# Antibody mutations against the molecular chaperone DnaK

The target is the molecular chaperone DnaK from Ectobacillus, possibly just one domain of it.

Target sequence: MDTATIYFDIRQELELIRRELRARLAQEQHQMYFMETSVELFGPVLTEEEAKRRTVLQHIQEDLKDVELALCKMDNGTYGVCEETGQTLSLRQLHIMPTARTMNELLYQRLQSV

Starting antibody Fv, numbered sequentially along each chain: VH: QVQLQQPGAELVKPGASVKLSCKASGYPFTFLVMHWVKQRPGRGLEWIGRILTSKGVTAYNEKFKSKATLTVDKPSSTAYMALSSLTSADSAVYYCARLIFLIPTGGDYWGQGTTLTVSS VL: QAVVTQESALTTSPGETVTLTCRSSTGAVTEDNYANWVQEKPDHLFTGLIGGTTNRFPGVPARFSGSLIGDKAALTITGGQTEDEAIYFCALEEENSDVFGGGTKLTVL

Folding the sequences together gives this model.
């Protein structure tokens, strides 16, 4: 598989993930609004559920930020440049971890695969 | 579109230093990898080094480590290469370039080059 | 120090196919060397052709193609034109450095 094919596959994957994360974000924001308007009626049990959803919301926001940055870099032509060294990152490895920003992130991911 | 603007010529005396500029426009300066390349007649292209504009992280060709210093000024979107202890061997055309080794989009962009003449 | 070697000169004719090669002193050229091909025409006019070994930049004629052939990066010009007479440089990423070859002067007669 040549580098152009891998690159555009990564972009397509990131665009699909961004769409999914935006939809989940909207859904979780709606649920948080509903729960916030209902807290006084349901007490401690609702508070525990609210804490769980705030954690989920935070993770969605963090993932979306990473995906948005990767796509911004693709639009600007800087995708695949290590932020710590300026070296070119492997597209093969980026295909596995499309939001990676440094060589060390890719090396860590390889050690954890399997 | 992206433009890399370099002065056309510099004339300096042996032993002096010079600071060559490369102003980027038409693109966000953040995350730009700026390369510097030396060209002398009959010697092809020599890679001097690169600088990552966001953090100022540099890498140099070992041949040029004691000769060249790369810096950036983010507010003006300008990259600089300082050359020290100039000799006639430093007379050349120096390019700044945005070279894309990995990604098929955006293309390579080359400055017009600065002709440096080191003469008594 | 890595040395990148190219043919010093090649001659072809209009309509012919010619292949320029780019060899590394450190070993076989692979996709992880991200071969970049640049054309220099008179008056120091540099035009990027290929990045990432095979990827033609926007606006580059389709007759230019990049590949790996054996242990080398290659630039193939299929159906060469008289305006393709130029000097062609390759650059390879070698560890923490980017290394240019000496350039191939292509003559089209």
């Amino acid at each position: 598989m040549d580098t152009a094919t891998i690159y555009f596959d990564i972009r397509q994957e990131l665009e699909l993930i961004r769409r999914e994360l935006r939809a989940r974000l909207a859904q979780e924001q709606h649920q948080m609004y509903f729960m916030e308007t209902s807290v006084e009626l349901f007490g401690p049990v609702l508070t525990e559920e609210e804490a769980k959803r705030r954690t989920v919301l935070q993770h969605i926001q963090e993932d979306l930020k990473d995906v948005e940055l990767a796509l911004c870099k693709m639009d600007n032509g800087t995708y695949g440049v290590c932020e710590e060294t300026g070296q070119t990152l492997s597209l093969r490895q980026l295909h596995i971890m499309p939001t990676a920003r440094t060589m060390n992130e890719l090396l860590y991911q390889r050690l954890q695969s399997v | 579109q992206v433009q890399l603007q370099q002065p056309g010529a510099e004339l300096v005396k042996p032993g002096a230093s010079v600071k060559l500029s490369c102003k980027a426009s038409g693109y966000p300066f953040t995350f730009l990898v700026m390369h510097w390349v030396k060209q002398r007649p009959g010697r092809g292209l020599e890679w001097i080094g690169r600088i990552l504009t966001s953090k100022g992280v540099t890498a140099y060709n070992e041949k040029f480590k004691s000769k060249a210093t790369l810096t950036v000024d983010k507010p003006s979107s300008t990259a600089y290469m300082a050359l020290s202890s100039l000799t006639s061997a430093d007379s050349a055309v120096y390019y700044c370039a945005r070279l894309i080794f990995l990604i098929p989009t955006g293309g390579d962009y080359w400055g017009q080059g600065t002709t440096l003449t080191v003469s008594s | 120090q890595a040395v990148v070697t190219q043919e010093s000169a090649l001659t072809t004719s209009p309509g012919e196919t010619v292949t320029l090669t780019c060899r590394s002193s450190t070993g076989a050229v692979t996709e992880d060397n991200y071969a970049n091909w640049v054309q220099e025409k008179p008056d120091h006019l540099f035009t990027g052709l290929i990045g990432g070994t095979t990827n033609r930049f926007p606006g580059v004629p389709a007759r230019f193609s990049g590949s790996l052939i054996g242990d080398k990066a290659a630039l193939t010009i299929t159906g060469g034109q008289t305006e393709d007479e130029a000097i062609y440089f390759c650059a390879l990423e070698e560890e923490n450095s980017d290394v240019f070859g000496g350039g191939t002067k292509l003559t089209v007669l």

The structures and binding effects below, however believable, are computed rather than measured.

## Aspartate in place of VH Ile100

Q: What does a negative charge do in CDR-H3?

A: The modelled interaction gets weaker. Neither the starting design nor this mutant settles into a reliable pose, so contacts cannot explain why. The starting design remains the current lead.

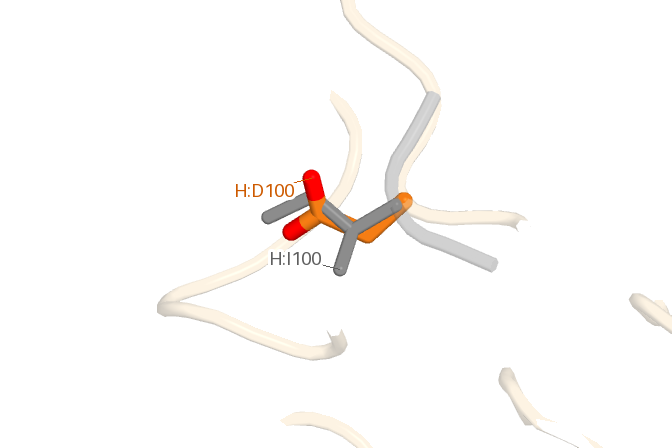
Aspartate in place of VH Ile100, with no target residue near enough to draw; close-ups show old side chains in gray, new ones in orange and target residues in blue. Here and below, any dashes link polar atoms that lie close in one sampled model; the description keeps to bonds found in a majority of the models.

## Phenylalanine in place of VH Leu32, aspartate in place of VL Thr54

Q: How does a ring in CDR-H1 combine with an acid in CDR-L2?

A: The pair weakens the modelled interaction and is dropped. The pose is still uncertain, and neither mutation can be singled out.

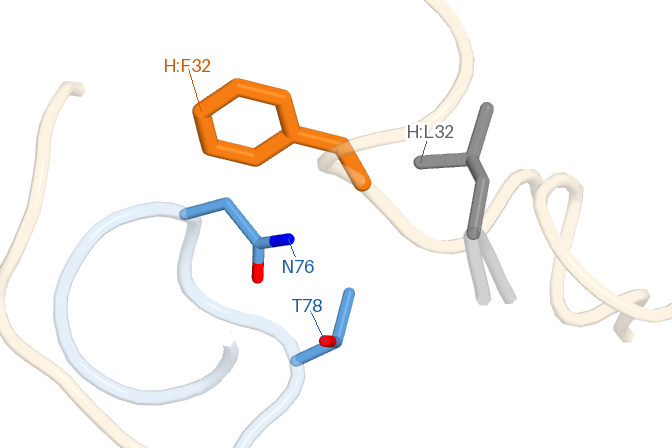
Phenylalanine in place of VH Leu32, with target Asn76 and Thr78.

## Serine in place of VH Tyr27, histidine in place of VL Tyr34

Q: What happens when tyrosines in CDR-H1 and CDR-L1 give way to smaller residues?

A: The modelled interaction gets stronger, and this mutant becomes the current lead. A well-defined pose emerges, with VL His34 resting against Thr88 in a target loop. VH Ser27 has no lasting contact. That makes histidine the tempting explanation, but the mutations arrive together.

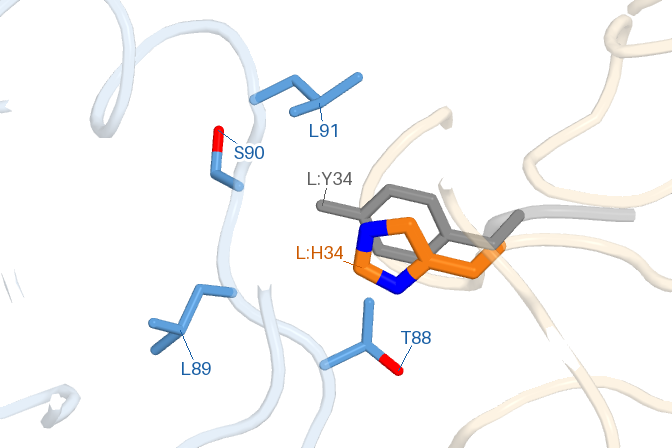
Histidine in place of VL Tyr34, with target Thr88, Leu89, Ser90 and Leu91.

## Glycine in place of VL Glu95

Q: What comes of removing this CDR-L3 side chain?

A: The result is a weaker modelled interaction, so the current lead stands. Glycine keeps glutamate's backbone hydrogen bond to target Gln87. VL Asn96 gains contact with Gln87, while VH Leu52 loses touch with target Gly86. This exchange does not clearly explain the decline.

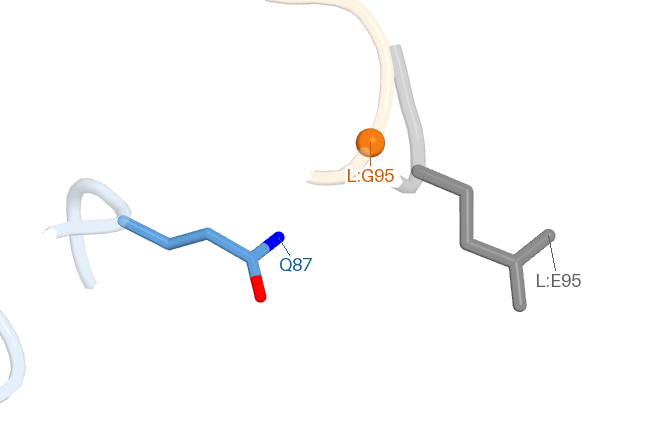
Glycine in place of VL Glu95, with target Gln87.

## Serine in place of VL His34

Q: How does a small hydroxyl side chain compare with the ring in CDR-L1?

A: The modelled interaction gets much weaker, and histidine stays. His34 lies against target Thr88, whereas the serine mutant has no dependable pose. Serine is probably too short to provide that surface.

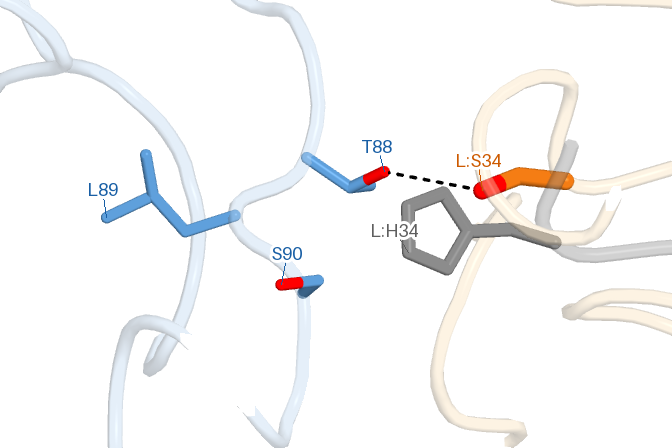
Serine in place of VL His34, with target Thr88, Leu89 and Ser90.

## Lysine in place of VH Phe31, threonine in place of VH Val33

Q: What if CDR-H1 becomes more polar?

A: This mutant is set aside, its modelled interaction far weaker. In the current lead, Phe31 packs against target Lys73 and Glu83, and Val33 against target Val81 and Gly86. The mutant's pose is unresolved. Lysine may be repelled by Lys73, and threonine may bring a hydroxyl to a nonpolar contact, but their effects cannot be separated.

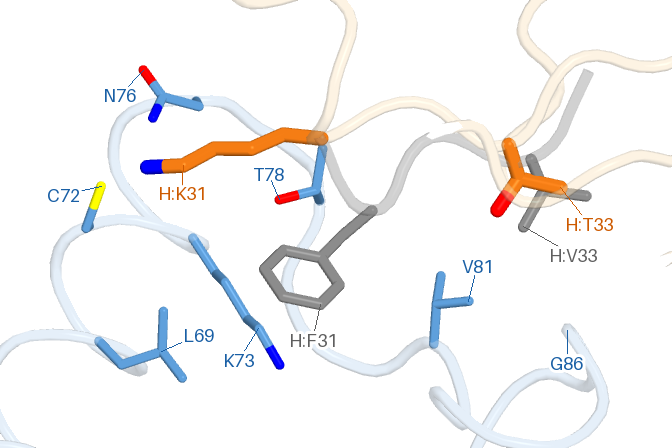
Lysine in place of VH Phe31 and threonine in place of VH Val33, overlaid on the earlier pose near target Leu69, Lys73, Val81 and Gly86.

## Glycine in place of VH Val33, tyrosine in place of VH Phe101

Q: What follows from trimming CDR-H1 while adding a hydroxyl to CDR-H3?

A: Again the modelled interaction weakens sharply, and the current lead holds. No reliable pose remains. Glycine lacks the side chain that covers target Val81 and Gly86, while Phe101 only grazes target Thr88 to begin with. Lost valine packing is a plausible cause, though tyrosine may contribute.

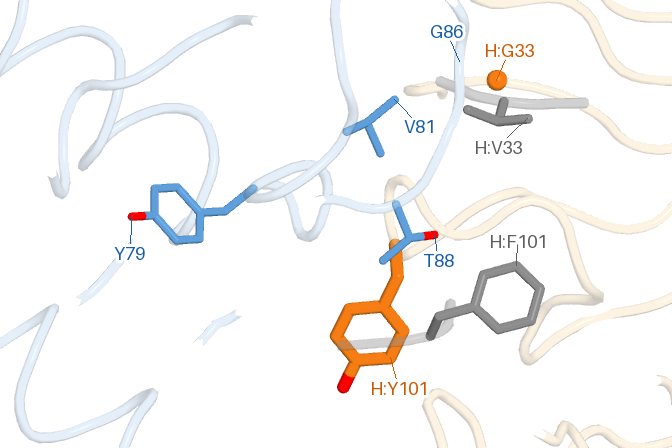
Glycine in place of VH Val33 and tyrosine in place of VH Phe101, overlaid on the earlier pose near target Tyr79, Val81, Gly86 and Thr88.

## Serine in place of VH Phe101, glycine in place of VL Glu95

Q: What do smaller residues in both CDR-H3 and CDR-L3 bring?

A: They make the modelled interaction much stronger, and both enter the current lead. Ser101 gives up phenylalanine's glancing contact with target Thr88. Gly95 keeps the backbone hydrogen bond to target Gln87, and once more VL Asn96 gains Gln87 as VH Leu52 loses target Gly86.

Since glycine alone is unfavorable, serine appears to make the difference, at least alongside it. The contacts do not show how; shedding a bulky, little-used ring may help CDR-H3 settle.

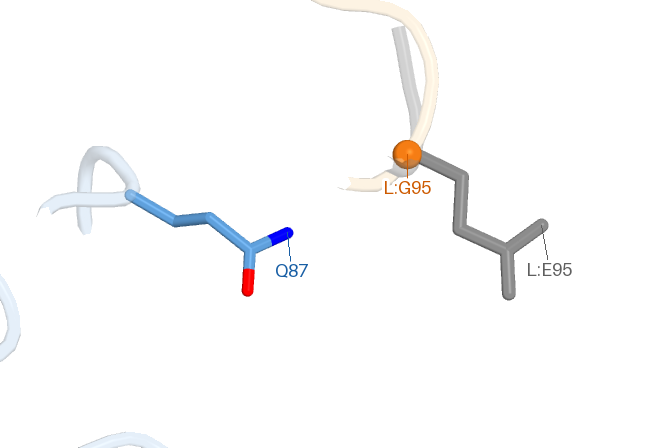
Glycine in place of VL Glu95, with target Gln87.

## Serine in place of VH Leu52, phenylalanine in place of VH Pro104

Q: How does a smaller CDR-H2 residue pair with a larger one in CDR-H3?

A: The modelled interaction becomes far weaker, and neither mutation is kept. Leu52 normally leans on target Glu83, and Pro104 fits against the target helix bearing Ala4, Tyr7 and Phe8. The mutant has no clear pose. Serine may fall short of its partner, or phenylalanine may crowd the helix and remove proline's rigidity.

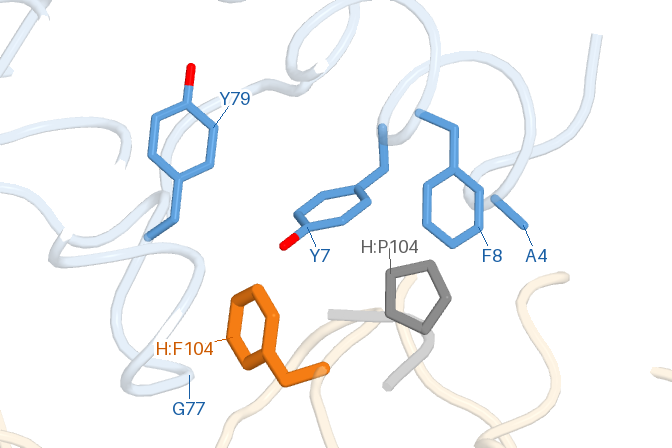
Phenylalanine in place of VH Pro104, overlaid on the earlier pose near target Ala4, Tyr7 and Phe8.

## Aspartate in place of VL Thr54

Q: What does this CDR-L2 acid do by itself?

A: It strengthens the modelled interaction and joins the current lead. Threonine hydrogen-bonds to target Thr3. Aspartate does too, but also bonds to Thr3's backbone and touches target Asp2. Carboxylates often suit the exposed backbone NH groups at the start of a helix, which may be the benefit here. Its earlier, unfavorable showing involved both VH Phe32 and a different background.

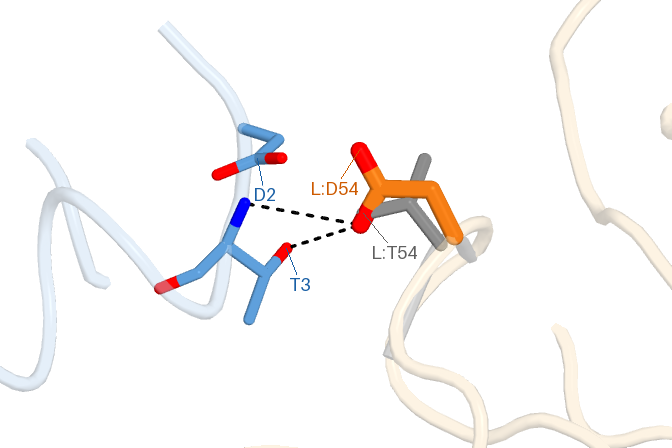
Aspartate in place of VL Thr54, with target Asp2 and Thr3.

## Proline in place of VH Ile103

Q: What is the effect of a more rigid residue in CDR-H3?

A: The modelled interaction gets weaker, so isoleucine stays. Ile103 spans target Tyr7, Gly77 and Tyr79, linking helix and loop. Proline touches only the helix, at Thr3, Ala4 and Tyr7.

VH Ser101 gains packing and a hydrogen bond with target Thr88, but VH Pro104, VH Thr105 and VL Asn55 lose target Ala4, Phe8 and Thr3, respectively. Proline seems to rearrange the fit at a net cost.

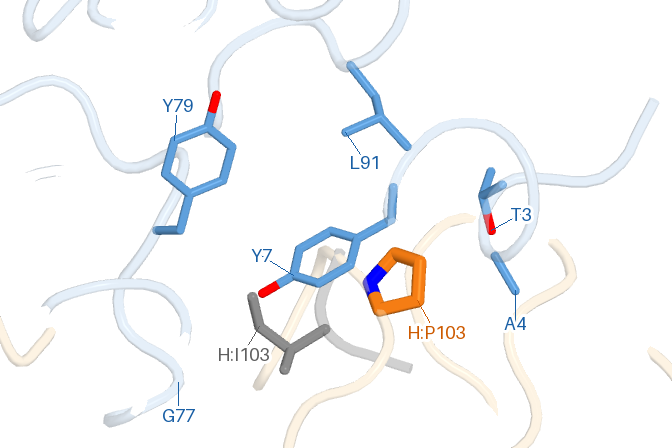
Proline in place of VH Ile103, with target Thr3, Ala4, Tyr7, Gly77 and Tyr79.

## Threonine in place of VL Glu93

Q: How does a shorter, neutral side chain fare in CDR-L3?

A: A much weaker modelled interaction leaves the current lead unchanged. Glu93 packs against target Thr88 and hydrogen-bonds to its side chain and backbone. Threonine makes no steady contact, presumably lacking the reach and the carboxylate. VL His34 also loses a hydrogen bond to Thr88's backbone, although VH Leu52 regains target Gly86.

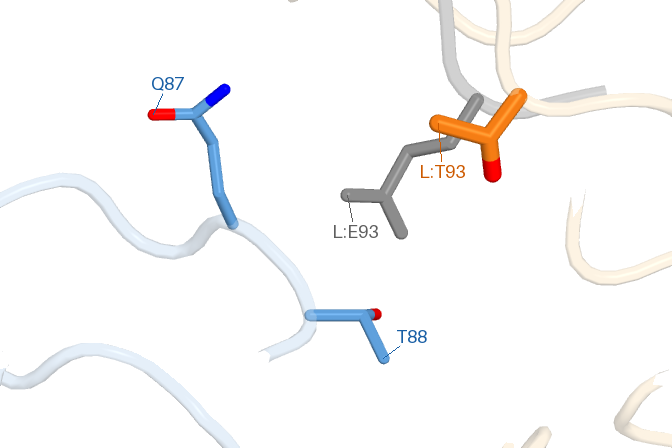
Threonine in place of VL Glu93, with target Gln87 and Thr88.

## Glutamine in place of VH Ile100, alanine in place of VH Gly106

Q: What do an amide and an extra methyl group do in CDR-H3?

A: Together they give a stronger modelled interaction, and both pass into the current lead. Gln100 just brushes target Gly77, as isoleucine does, and Ala106 now brushes it too, where glycine has no steady contact. VH Arg98 gains a hydrogen bond to the backbone of target Asn76. The benefit may therefore come indirectly through loop shape, with neither mutation isolated.

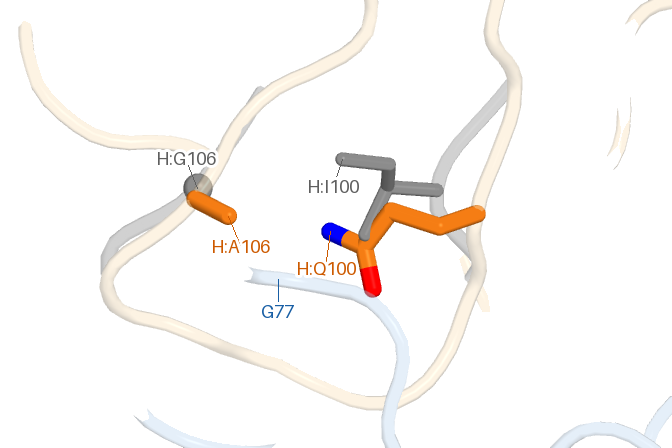
Glutamine in place of VH Ile100 and alanine in place of VH Gly106, with target Gly77.

## Alanine in place of VH Pro28, lysine in place of VH Leu32

Q: What happens with more flexibility and a positive charge in CDR-H1?

A: The modelled interaction turns far weaker, and the pair is discarded. Pro28 sits against target Asn76 and Leu32 against target Thr78, but the mutant cannot be placed reliably. A looser loop or a charge at a packed site could be responsible.

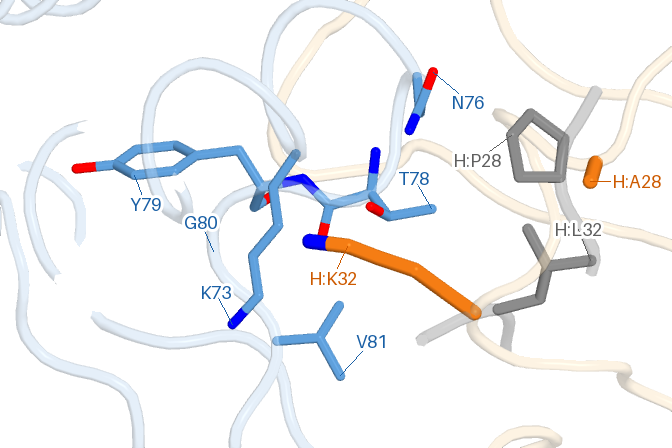
Alanine in place of VH Pro28 and lysine in place of VH Leu32, overlaid on the earlier pose near target Lys73, Asn76 and Thr78.

## Arginine in place of VH Ile103

Q: How does a long, charged side chain behave at this CDR-H3 position?

A: It greatly weakens the modelled interaction, so isoleucine is retained. Ile103 nestles among target Tyr7, Gly77, Thr78 and Tyr79, while arginine leaves the pose uncertain. Taken with the proline mutant, this suggests a site that needs both nonpolar character and a suitable shape.

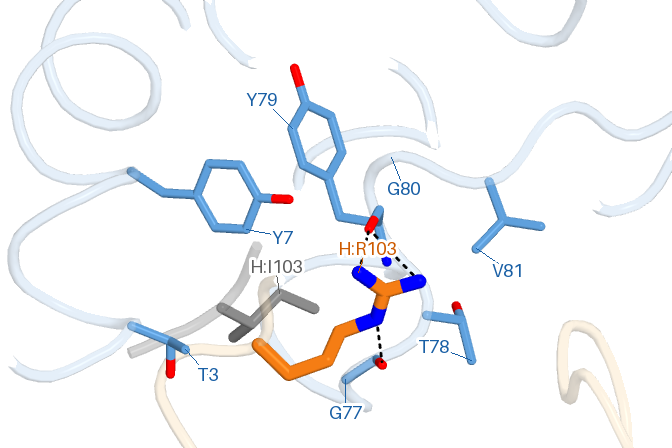
Arginine in place of VH Ile103, with target Tyr7, Gly77, Thr78 and Tyr79.

## Glutamate in place of VH Phe31, tyrosine in place of VL Glu93

Q: What if CDR-H1 trades a ring for an acid, and CDR-L3 does the reverse?

A: The modelled interaction gets much weaker, and the current lead stays. Phe31 covers target Leu69, Lys73 and Glu83, and Glu93 hydrogen-bonds to target Thr88; the mutant has no settled pose. Either mutation could be responsible. Both charges tried at VH position 31 accompany large losses, hinting that packing matters there, though neither is tested alone.

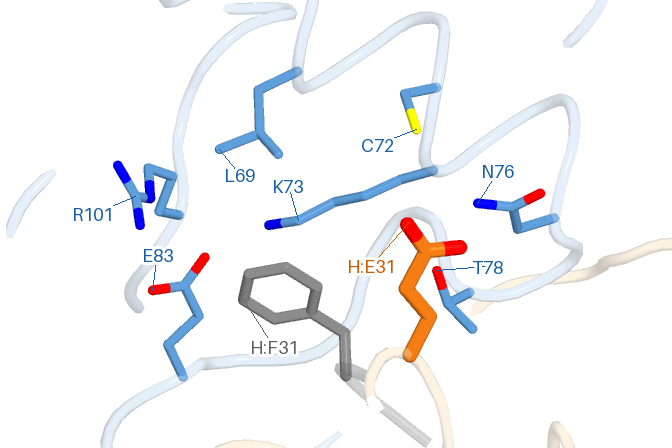
Glutamate in place of VH Phe31, overlaid on the earlier pose near target Leu69, Lys73 and Glu83.

## The best design

The current lead is the best overall, with a confidently predicted interface and a far stronger modelled interaction than the start. It carries Ser27, Gln100, Ser101 and Ala106 in VH, and His34, Asp54 and Gly95 in VL.

Its sequence: VH: QVQLQQPGAELVKPGASVKLSCKASGSPFTFLVMHWVKQRPGRGLEWIGRILTSKGVTAYNEKFKSKATLTVDKPSSTAYMALSSLTSADSAVYYCARLQSLIPTAGDYWGQGTTLTVSS VL: QAVVTQESALTTSPGETVTLTCRSSTGAVTEDNHANWVQEKPDHLFTGLIGGTDNRFPGVPARFSGSLIGDKAALTITGGQTEDEAIYFCALEEGNSDVFGGGTKLTVL

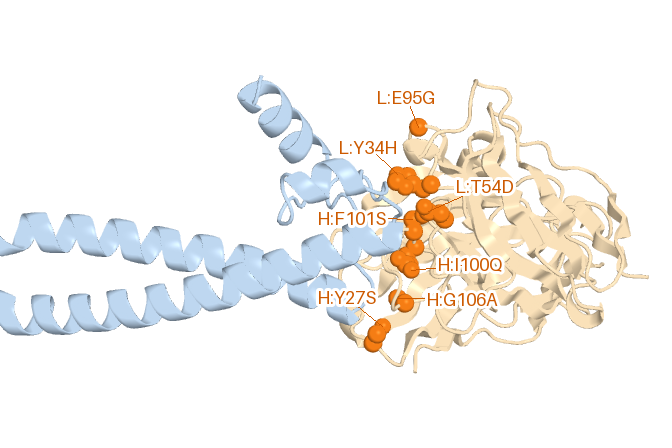
The whole complex, with the target in pale blue, the binder in pale orange and side chains that differ from the start as orange spheres.

## What this target wants

The predictions favor a binder that grips the target's loop from Gly77 to Ser90 together with its first helix. VH supplies mostly nonpolar packing. Ile103 bridges target Tyr7 and Tyr79, Pro104 meets Ala4, Tyr7 and Phe8, and Leu102 touches Gly80, Thr88 and Leu91. Pro28, Phe31, Leu32, Val33 and Leu52 add further packing, though they are only mutated in pairs. VH Arg50 and Arg98 hydrogen-bond to the target's backbone.

In VL, the predictions favor well-placed polar groups: Glu93's carboxylate and His34's ring at target Thr88, and Asp54's carboxylate at target Thr3. VL Glu31 also forms a salt bridge with target Arg92, untested by mutation.

They disfavor shortening VL His34 or Glu93, putting proline or arginine at VH position 103 and, less certainly, adding charge to the packed face of CDR-H1. Context matters too: VL Gly95 is unfavorable alone, yet belongs to a large predicted gain when paired with a small serine at VH position 101.